# Side-chain recognition between a minibinder and an Htaa domain-containing protein

The target was an Htaa domain-containing protein from Microbacterium, possibly a single domain of it.

Target sequence: MDAYLEWSIKLSLLMYASTAPGGSIRAEGVTSVDGQFRFPLAPSLGGTDEYASTGSVTLFAHYGMPLTTFSSLRVHRSADEGWLLSNSPTEGNPVDAFRLGAPSGTGAALVFDDVTLTETGAEMFAGYYKAGEIFDPIDIQFPC

Starting minibinder sequence: MEDEEEKFRLIMKLFERFLKKIKPELRERGLDIETAEELYEKVATNEEIYEMFYSMLKELAFQ

Here is the predicted structure of the unmutated complex.
């Protein structure tokens, strides 16, 4: 019934967090289906240029060391930069962490097949990834 | 996702998706693994397979 943002983030990263010694995945307010996380979307006040989620997913590895947190995601369209995904891993300052290619879709969904890390987004990963790194597609679903 | 059953279902789905991705590489190494359950069990019970799997995974995850 409620809209959601569906994303597996990066499959190999999820596998690493699941299998590394002391690794884990922690999801709060987010469900998983078929190996993908479903972040609930907040109600829109109108417009089709912004979709904001709730909930969080934190990835841990290396004996409980947090790798990163994906929280309060926001897909939005900028006049100057096209579509972006912002992430707020700690309360306060959202970061436009990923650039998204133009979406496709058939009425009930928006699909972003091109998800690439920005320079500011790369800072979330402590040097593990550089700008331009490819992440998994994002799918926004609007069930009736 | 605090329920242990839900965590296990997630992990098995991740193994299923990842197996599709790495099956050709596994076959090159002489491993003919057909199901997510088989991959999960071999990784959990065989040190050589675990170390090979973890090395491959680090490379794919972090280049």
């Amino acid at each position: 019934m409620d809209a959601y943002l569906e994303w597996s983030i990066k499959l190999s990263l999820l596998m690493y967090a699941s299998t590394a010694p002391g690794g884990s995945i922690r999801a709060e307010g987010v469900t998983s289906v078929d190996g993908q996380f479903r972040f609930p979307l907040a109600p829109s006040l109108g417009g089709t240029d912004e979709y904001a989620s709730t909930g969080s997913v934190t990835l841990f590895a290396h004996y409980g060391m947090p790798l990163t947190t994906f929280s309060s995601l926001r897909v939005h369209r900028s006049a100057d930069e096209g579509w972006l995904l912002s992430n707020s891993p700690t309360e306060g300052n959202p970061v436009d962490a990923f650039r998204l290619g133009a979406p496709s879709g058939t009425g009930a969904a928006l699909v972003f097949d091109d998800v690439t890390l920005t320079e500011t987004g790369a800072e979330m990963f402590a040097g593990y990834y550089k700008a331009g790194e490819i992440f998994d597609p994002i799918d926004i679903q609007f069930p009736c | 996702m605090e329920d242990e059953e839900e965590k296990f279902r997630l992990i098995m789905k991740l193994f299923e998706r990842f197996l599709k991705k790495i099956k050709p590489e596994l076959r090159e190494r002489g491993l003919d693994i057909e199901t997510a359950e088989e991959l999960y069990e071999k990784v959990a019970t065989n040190e050589e397979i675990y170390e090979m799997f973890y090395s491959m995974l680090k490379e794919l995850a972090f280049q």

All structures and changes in binding described here were predicted by computation, and none was measured in the laboratory.

## The binder's first and third helices

In the first trial, with F53I, the binder was predicted to bind the target less avidly than the starting design. F53, in the binder's third helix, had rested against target T19, whereas isoleucine found no steady partner. Nearby contacts also shifted, with binder L57 trading target Y16 for T19. The shorter, branched side chain probably could not reach as far as the ring.

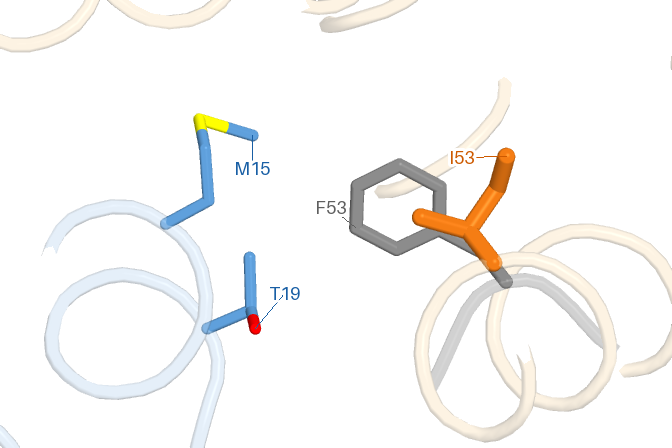
F53I is shown near target M15 and T19, with the old side chain gray, the new one orange and target residues blue. In every panel, a dashed line is a polar contact in that particular model; only those that persist from model to model count as bonds in the text.

The binder bearing M1E, L14I and R17H was modelled to engage the target far less tightly than the running best, still the starting design. Binder M1 had made a backbone hydrogen bond with target A27. In the first helix, binder L14 had touched target L14 and G35, while R17 had lain against target L11 and bonded to the G35 backbone. The variant could not be placed reliably, leaving the responsible substitution unknown.

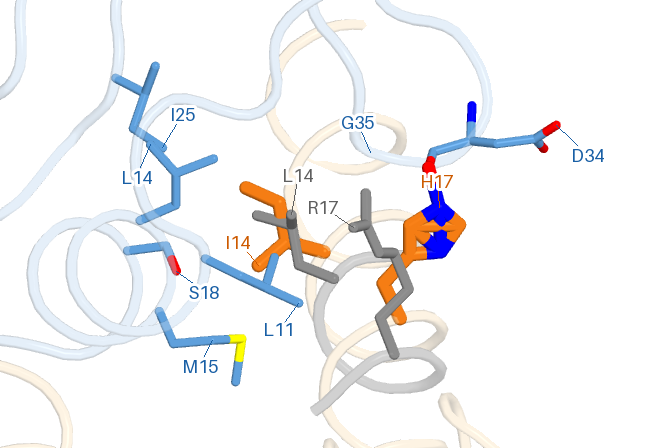
L14I and R17H are shown with target residues including L11, L14, D34 and G35.

Introduced into the third helix, Y50F, A61S and F62D gave a predicted affinity that was severely compromised. Binder Y50 had only grazed target T19 and P21, A61 had sat against target S12, and F62 had nestled among target L13, Y16, Y128 and Y129. No trustworthy arrangement of the new complex emerged. Placing a carboxylate among those largely nonpolar side chains was plausibly costly, although F62D was not tested alone.

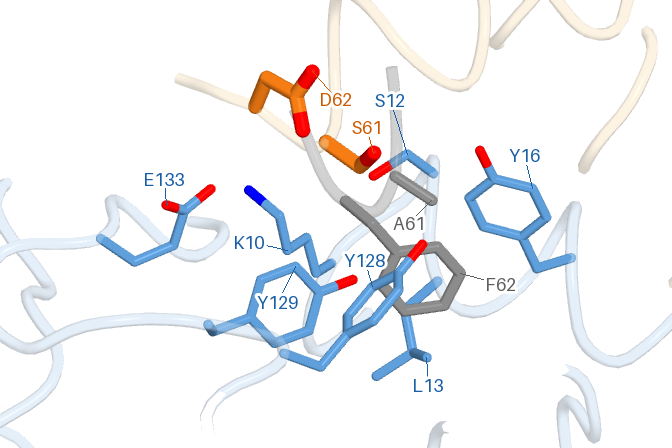
A61S and F62D are shown with target residues including S12, L13, Y16, Y128 and Y129.

## The binder's C-terminal end

Adding L60H to the binder was expected to make binding tighter, and this variant became the running best. Leucine and histidine both hydrogen-bonded to target S12 through the binder's backbone. The only new contact lay elsewhere, between binder F53 and target M15, so the benefit may have been indirect; the contacts at position 60 did not explain it.

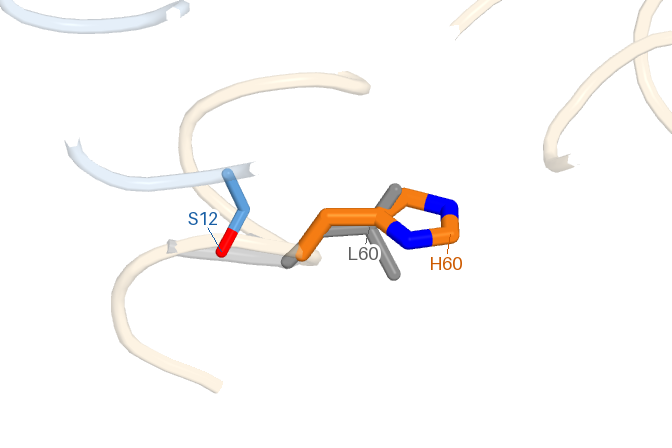
L60H is shown beside target S12.

On the next prediction, Q63M left binding about the same, and it was not kept. The binder's terminal glutamine had hydrogen-bonded to target E133, while methionine made no lasting contact. The backbone of binder A61 gained a bond to target S12. Either these changes offset each other or the terminal bond was worth little.

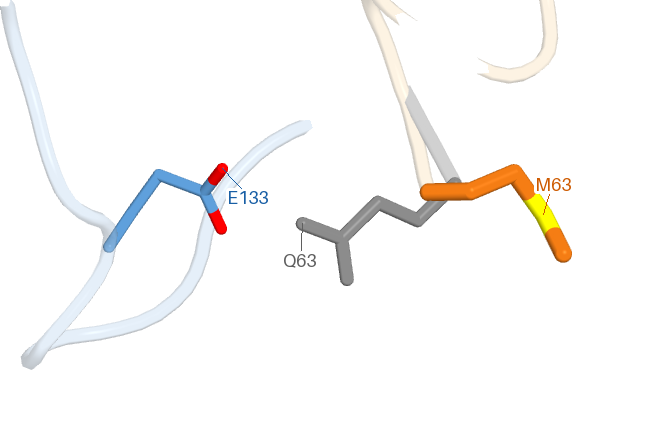
Q63M is shown beside target E133.

## The binder's N-terminal region and central face

With M1N, R17Q and F53H, the binder was predicted to bind far less avidly. In the running best, M1 only brushed the target, but R17 met target L11 and the G35 backbone, and F53 covered target M15 and T19. The variant had no dependable bound position. Shortening the arginine and making the ring polar could each have contributed.

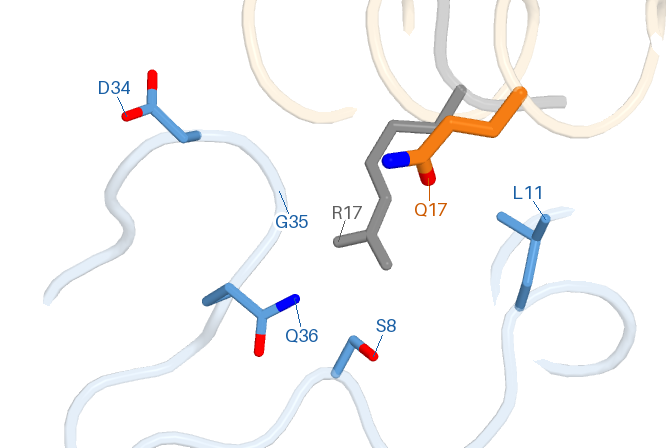
R17Q is shown with target S8, L11, D34, G35 and Q36.

The binder bearing E2N, K7Q and Y54F was computed to engage the target more tightly than the running best, and all three substitutions were carried forward. Binder position 2 had no stable contact before or after. Q7, unlike the lysine, hydrogen-bonded to the backbone of target I25, and binder L10 now touched I25 as well. F54 stayed against target Y16 and A20 but gave up the tyrosine's hydrogen bond to Y16 and its contact with P21. The hydroxyl thus seemed dispensable, and anchoring at I25 may have helped, but the effects could not be separated.

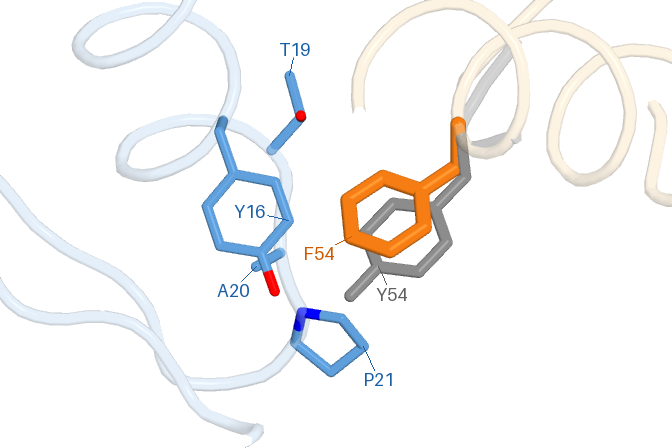
Y54F is shown with target Y16, T19, A20 and P21.

## The target's tyrosine cluster

Introduced alone, F62W gave a predicted affinity that was greatly reduced. Tryptophan kept the contacts with target L13, Y16, Y128 and Y129 and also reached target L67, so lost contacts could not explain the result. The larger indole may have fitted awkwardly where phenylalanine sat comfortably, since touching more residues need not mean a closer fit.

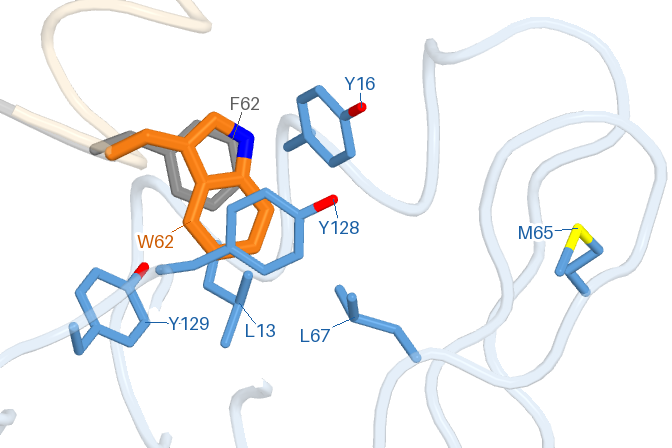
F62W is shown among target L13, Y16, M65, L67, Y128 and Y129.

Adding F53V, F54H and F62I was expected to make binding much weaker. Binder V53 lost hold of target M15, and I62 made none of the ring's contacts with target L13 and the tyrosines. Binder H54 remained against target Y16 and hydrogen-bonded to T19, while binder Y50 lost its bond to the T19 backbone. As in the first trial, branched aliphatic residues appeared to be poor replacements for phenylalanine, though no single substitution could be blamed.

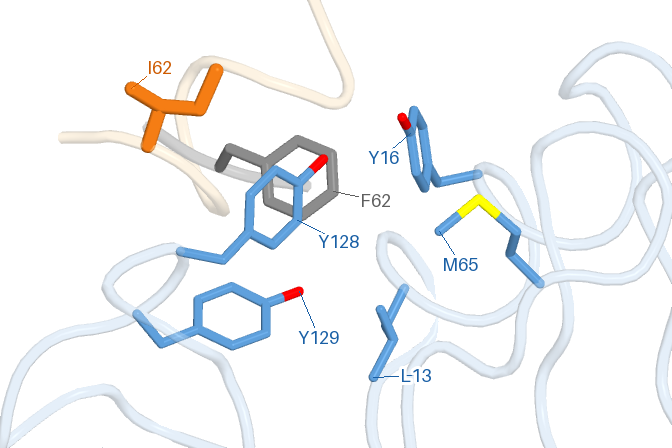
F62I is shown among target L13, Y16, M65, Y128 and Y129.

## Along the target helix from L11 to T19

On the next prediction, N2D, R17H and L57Q made binding weaker. Binder position 2 remained unengaged. H17 kept contact with target L11 and the D34 backbone and added a hydrogen bond to the D34 side chain, but no longer touched Q36. Binder Q57 hydrogen-bonded to target T19 and the Y16 backbone while losing leucine's contact with M15, and binder L14 parted from target G35. The new hydrogen bonds apparently did not repay the lost packing, perhaps because polar groups must shed water to form them.

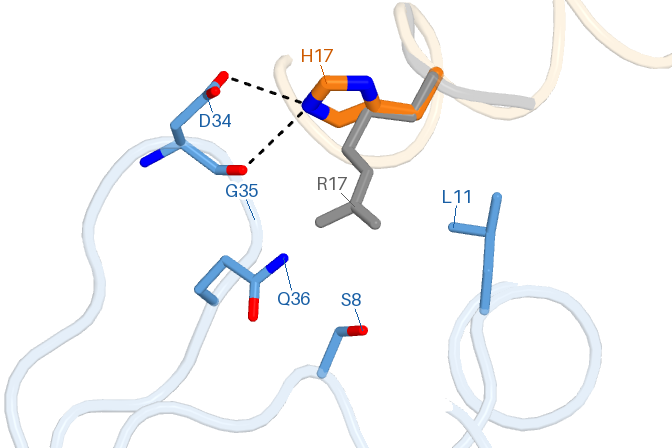
R17H is shown with target S8, L11, D34, G35 and Q36.

With K23R, L57V and H60L, the binder was predicted to bind more avidly, and it became the running best. Neither residue at binder position 23 held on to the target. V57 preserved the nonpolar contacts with target M15 and Y16, L60 kept the backbone bond to target S12, and binder F53 regained target T19. The smaller valine may have let its neighbours settle, but it was not tested alone. Because this trial undid L60H, histidine at that position was evidently not essential.

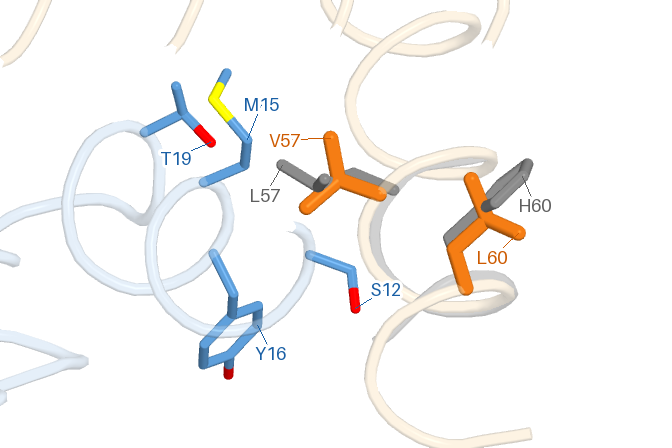
L57V and H60L are shown with target S12, M15, Y16 and T19.

The binder bearing A61S was modelled to engage the target less tightly than the running best. Alanine had fitted against target S12, with its backbone bonded to target S12 and Y129. Serine kept the Y129 bond and hydrogen-bonded to both the side chain and backbone of S12. These contacts did not readily explain the loss, although confining a hydroxyl may have cost more than its bonds returned.

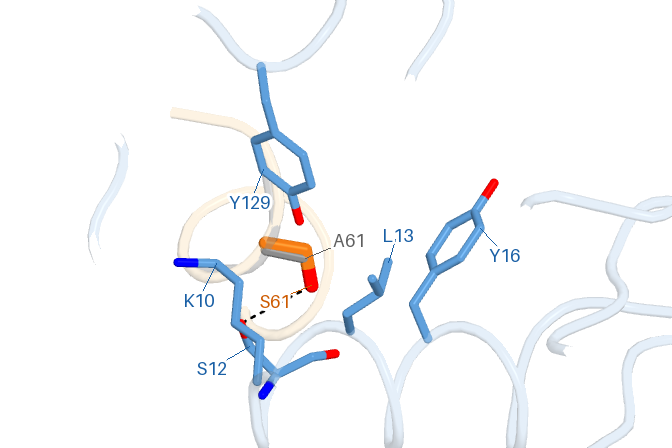
A61S is shown with target K10, S12, L13, Y16 and Y129.

## The binder's second helix

Introduced into the second helix, E37K gave a predicted affinity that was essentially conserved, and the running best stayed as it was. Neither glutamate nor lysine made a persistent contact with the target, which probably explained why reversing the charge mattered so little.

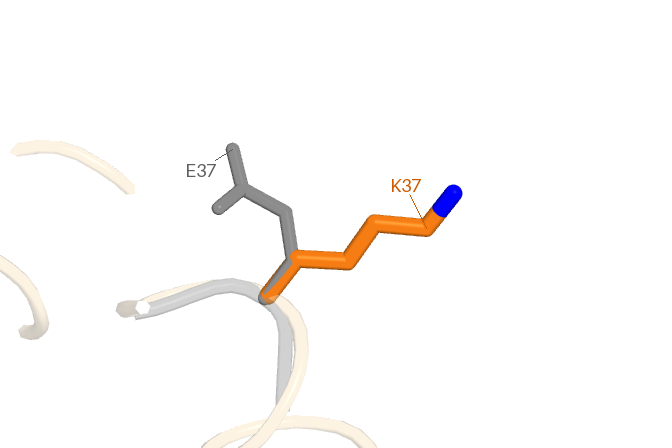
E37K is shown with no target residue near enough to be drawn.

## The target's D34 loop and the binder's aromatic residues

Adding R17I was expected to make binding weaker. Arginine had lain along target L11 and Q36 and hydrogen-bonded to the D34 backbone. Isoleucine retained only L11, and binder L14 again lost target G35. The position seemed to need length as well as a polar tip, consistent with the setbacks in variants carrying the shorter histidine or glutamine.

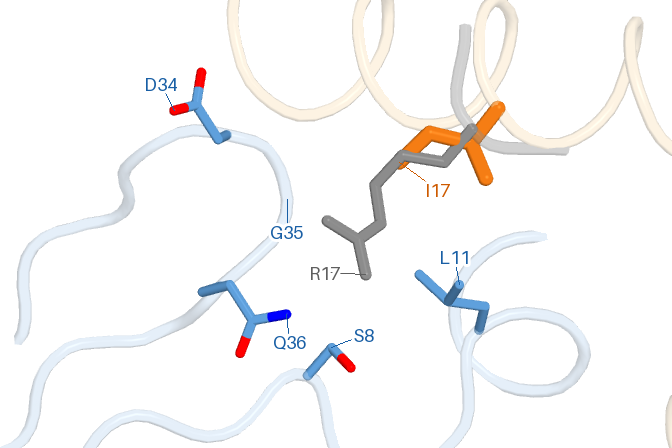
R17I is shown with target S8, L11, D34, G35 and Q36.

On the following prediction, K13Y, F15H and F62Y made binding far weaker. Binder Y13 touched target D34 and G35 but could not reproduce the lysine's salt bridge to D34. Binder H15 kept target M15 and lost T19, while Y62 stayed among the target tyrosines and lost L13. Binder A61 also lost its backbone bond to target S12. Removing a charge pair and adding polarity at nonpolar contacts could both have contributed.

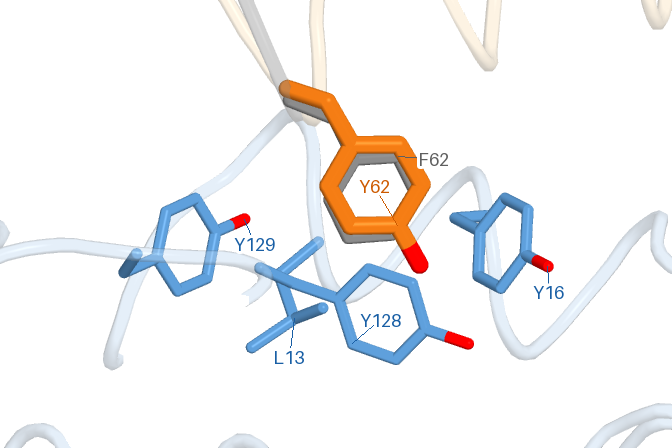
F62Y is shown among target L13, Y16, Y128 and Y129.

With Q7N, F18H and F62Y, the binder was predicted to bind much less avidly. Binder Q7 had reached the backbone of target I25, F18 had covered target L11, S12 and M15, and F62 had occupied the tyrosine cluster. The new complex was too uncertain for its contacts to be read. F62Y had now appeared in two large setbacks, which cast suspicion on the hydroxyl without isolating its effect.

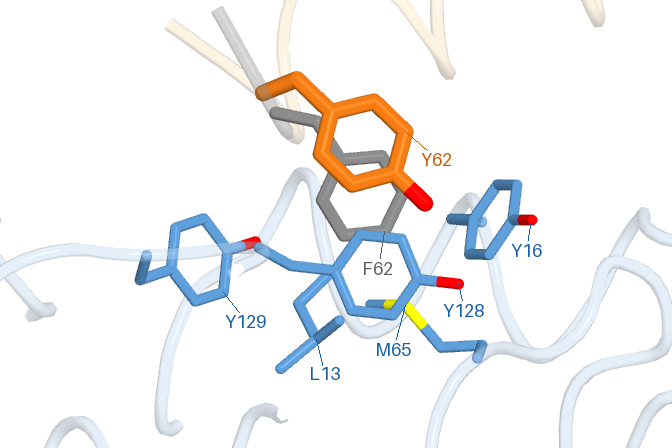
F62Y is shown with target L13, Y16, M65, Y128 and Y129.

## The whole interface

The best design overall came from the trial of K23R, L57V and H60L. It differed from the start by E2N, K7Q, K23R, Y54F and L57V, and it was predicted to bind far better, through a confidently modelled interface.

Final sequence: MNDEEEQFRLIMKLFERFLKKIRPELRERGLDIETAEELYEKVATNEEIYEMFFSMVKELAFQ

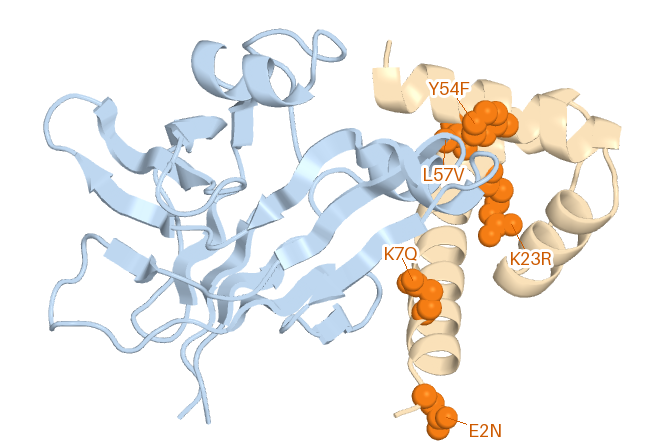
The final complex is shown with the target pale blue, the binder pale orange and the side chains that differ from the start as orange spheres.

The predictions favored a largely nonpolar face, formed by the binder's first and third helices, against the target helix from L11 to T19. Binder F15, F18, F53 and F54 supplied rings, position 57 an aliphatic residue such as valine, and position 61 a small alanine. At binder position 62, facing target L13 and the tyrosine cluster, phenylalanine was preferred: every variant that replaced it fared far worse, although only tryptophan was tested alone.

Around this core, the favored design kept binder L10 and L14 against target G35 and used long polar side chains: Q7 to the backbone of target I25, K13 to the charge of target D34, and R17 to the D34 backbone. Binder positions 37, 60 and 63 tolerated the changes tried. The predictions argued against shrinking F53, enlarging F62, shortening R17 or introducing polar groups into the nonpolar face, even where they formed new hydrogen bonds.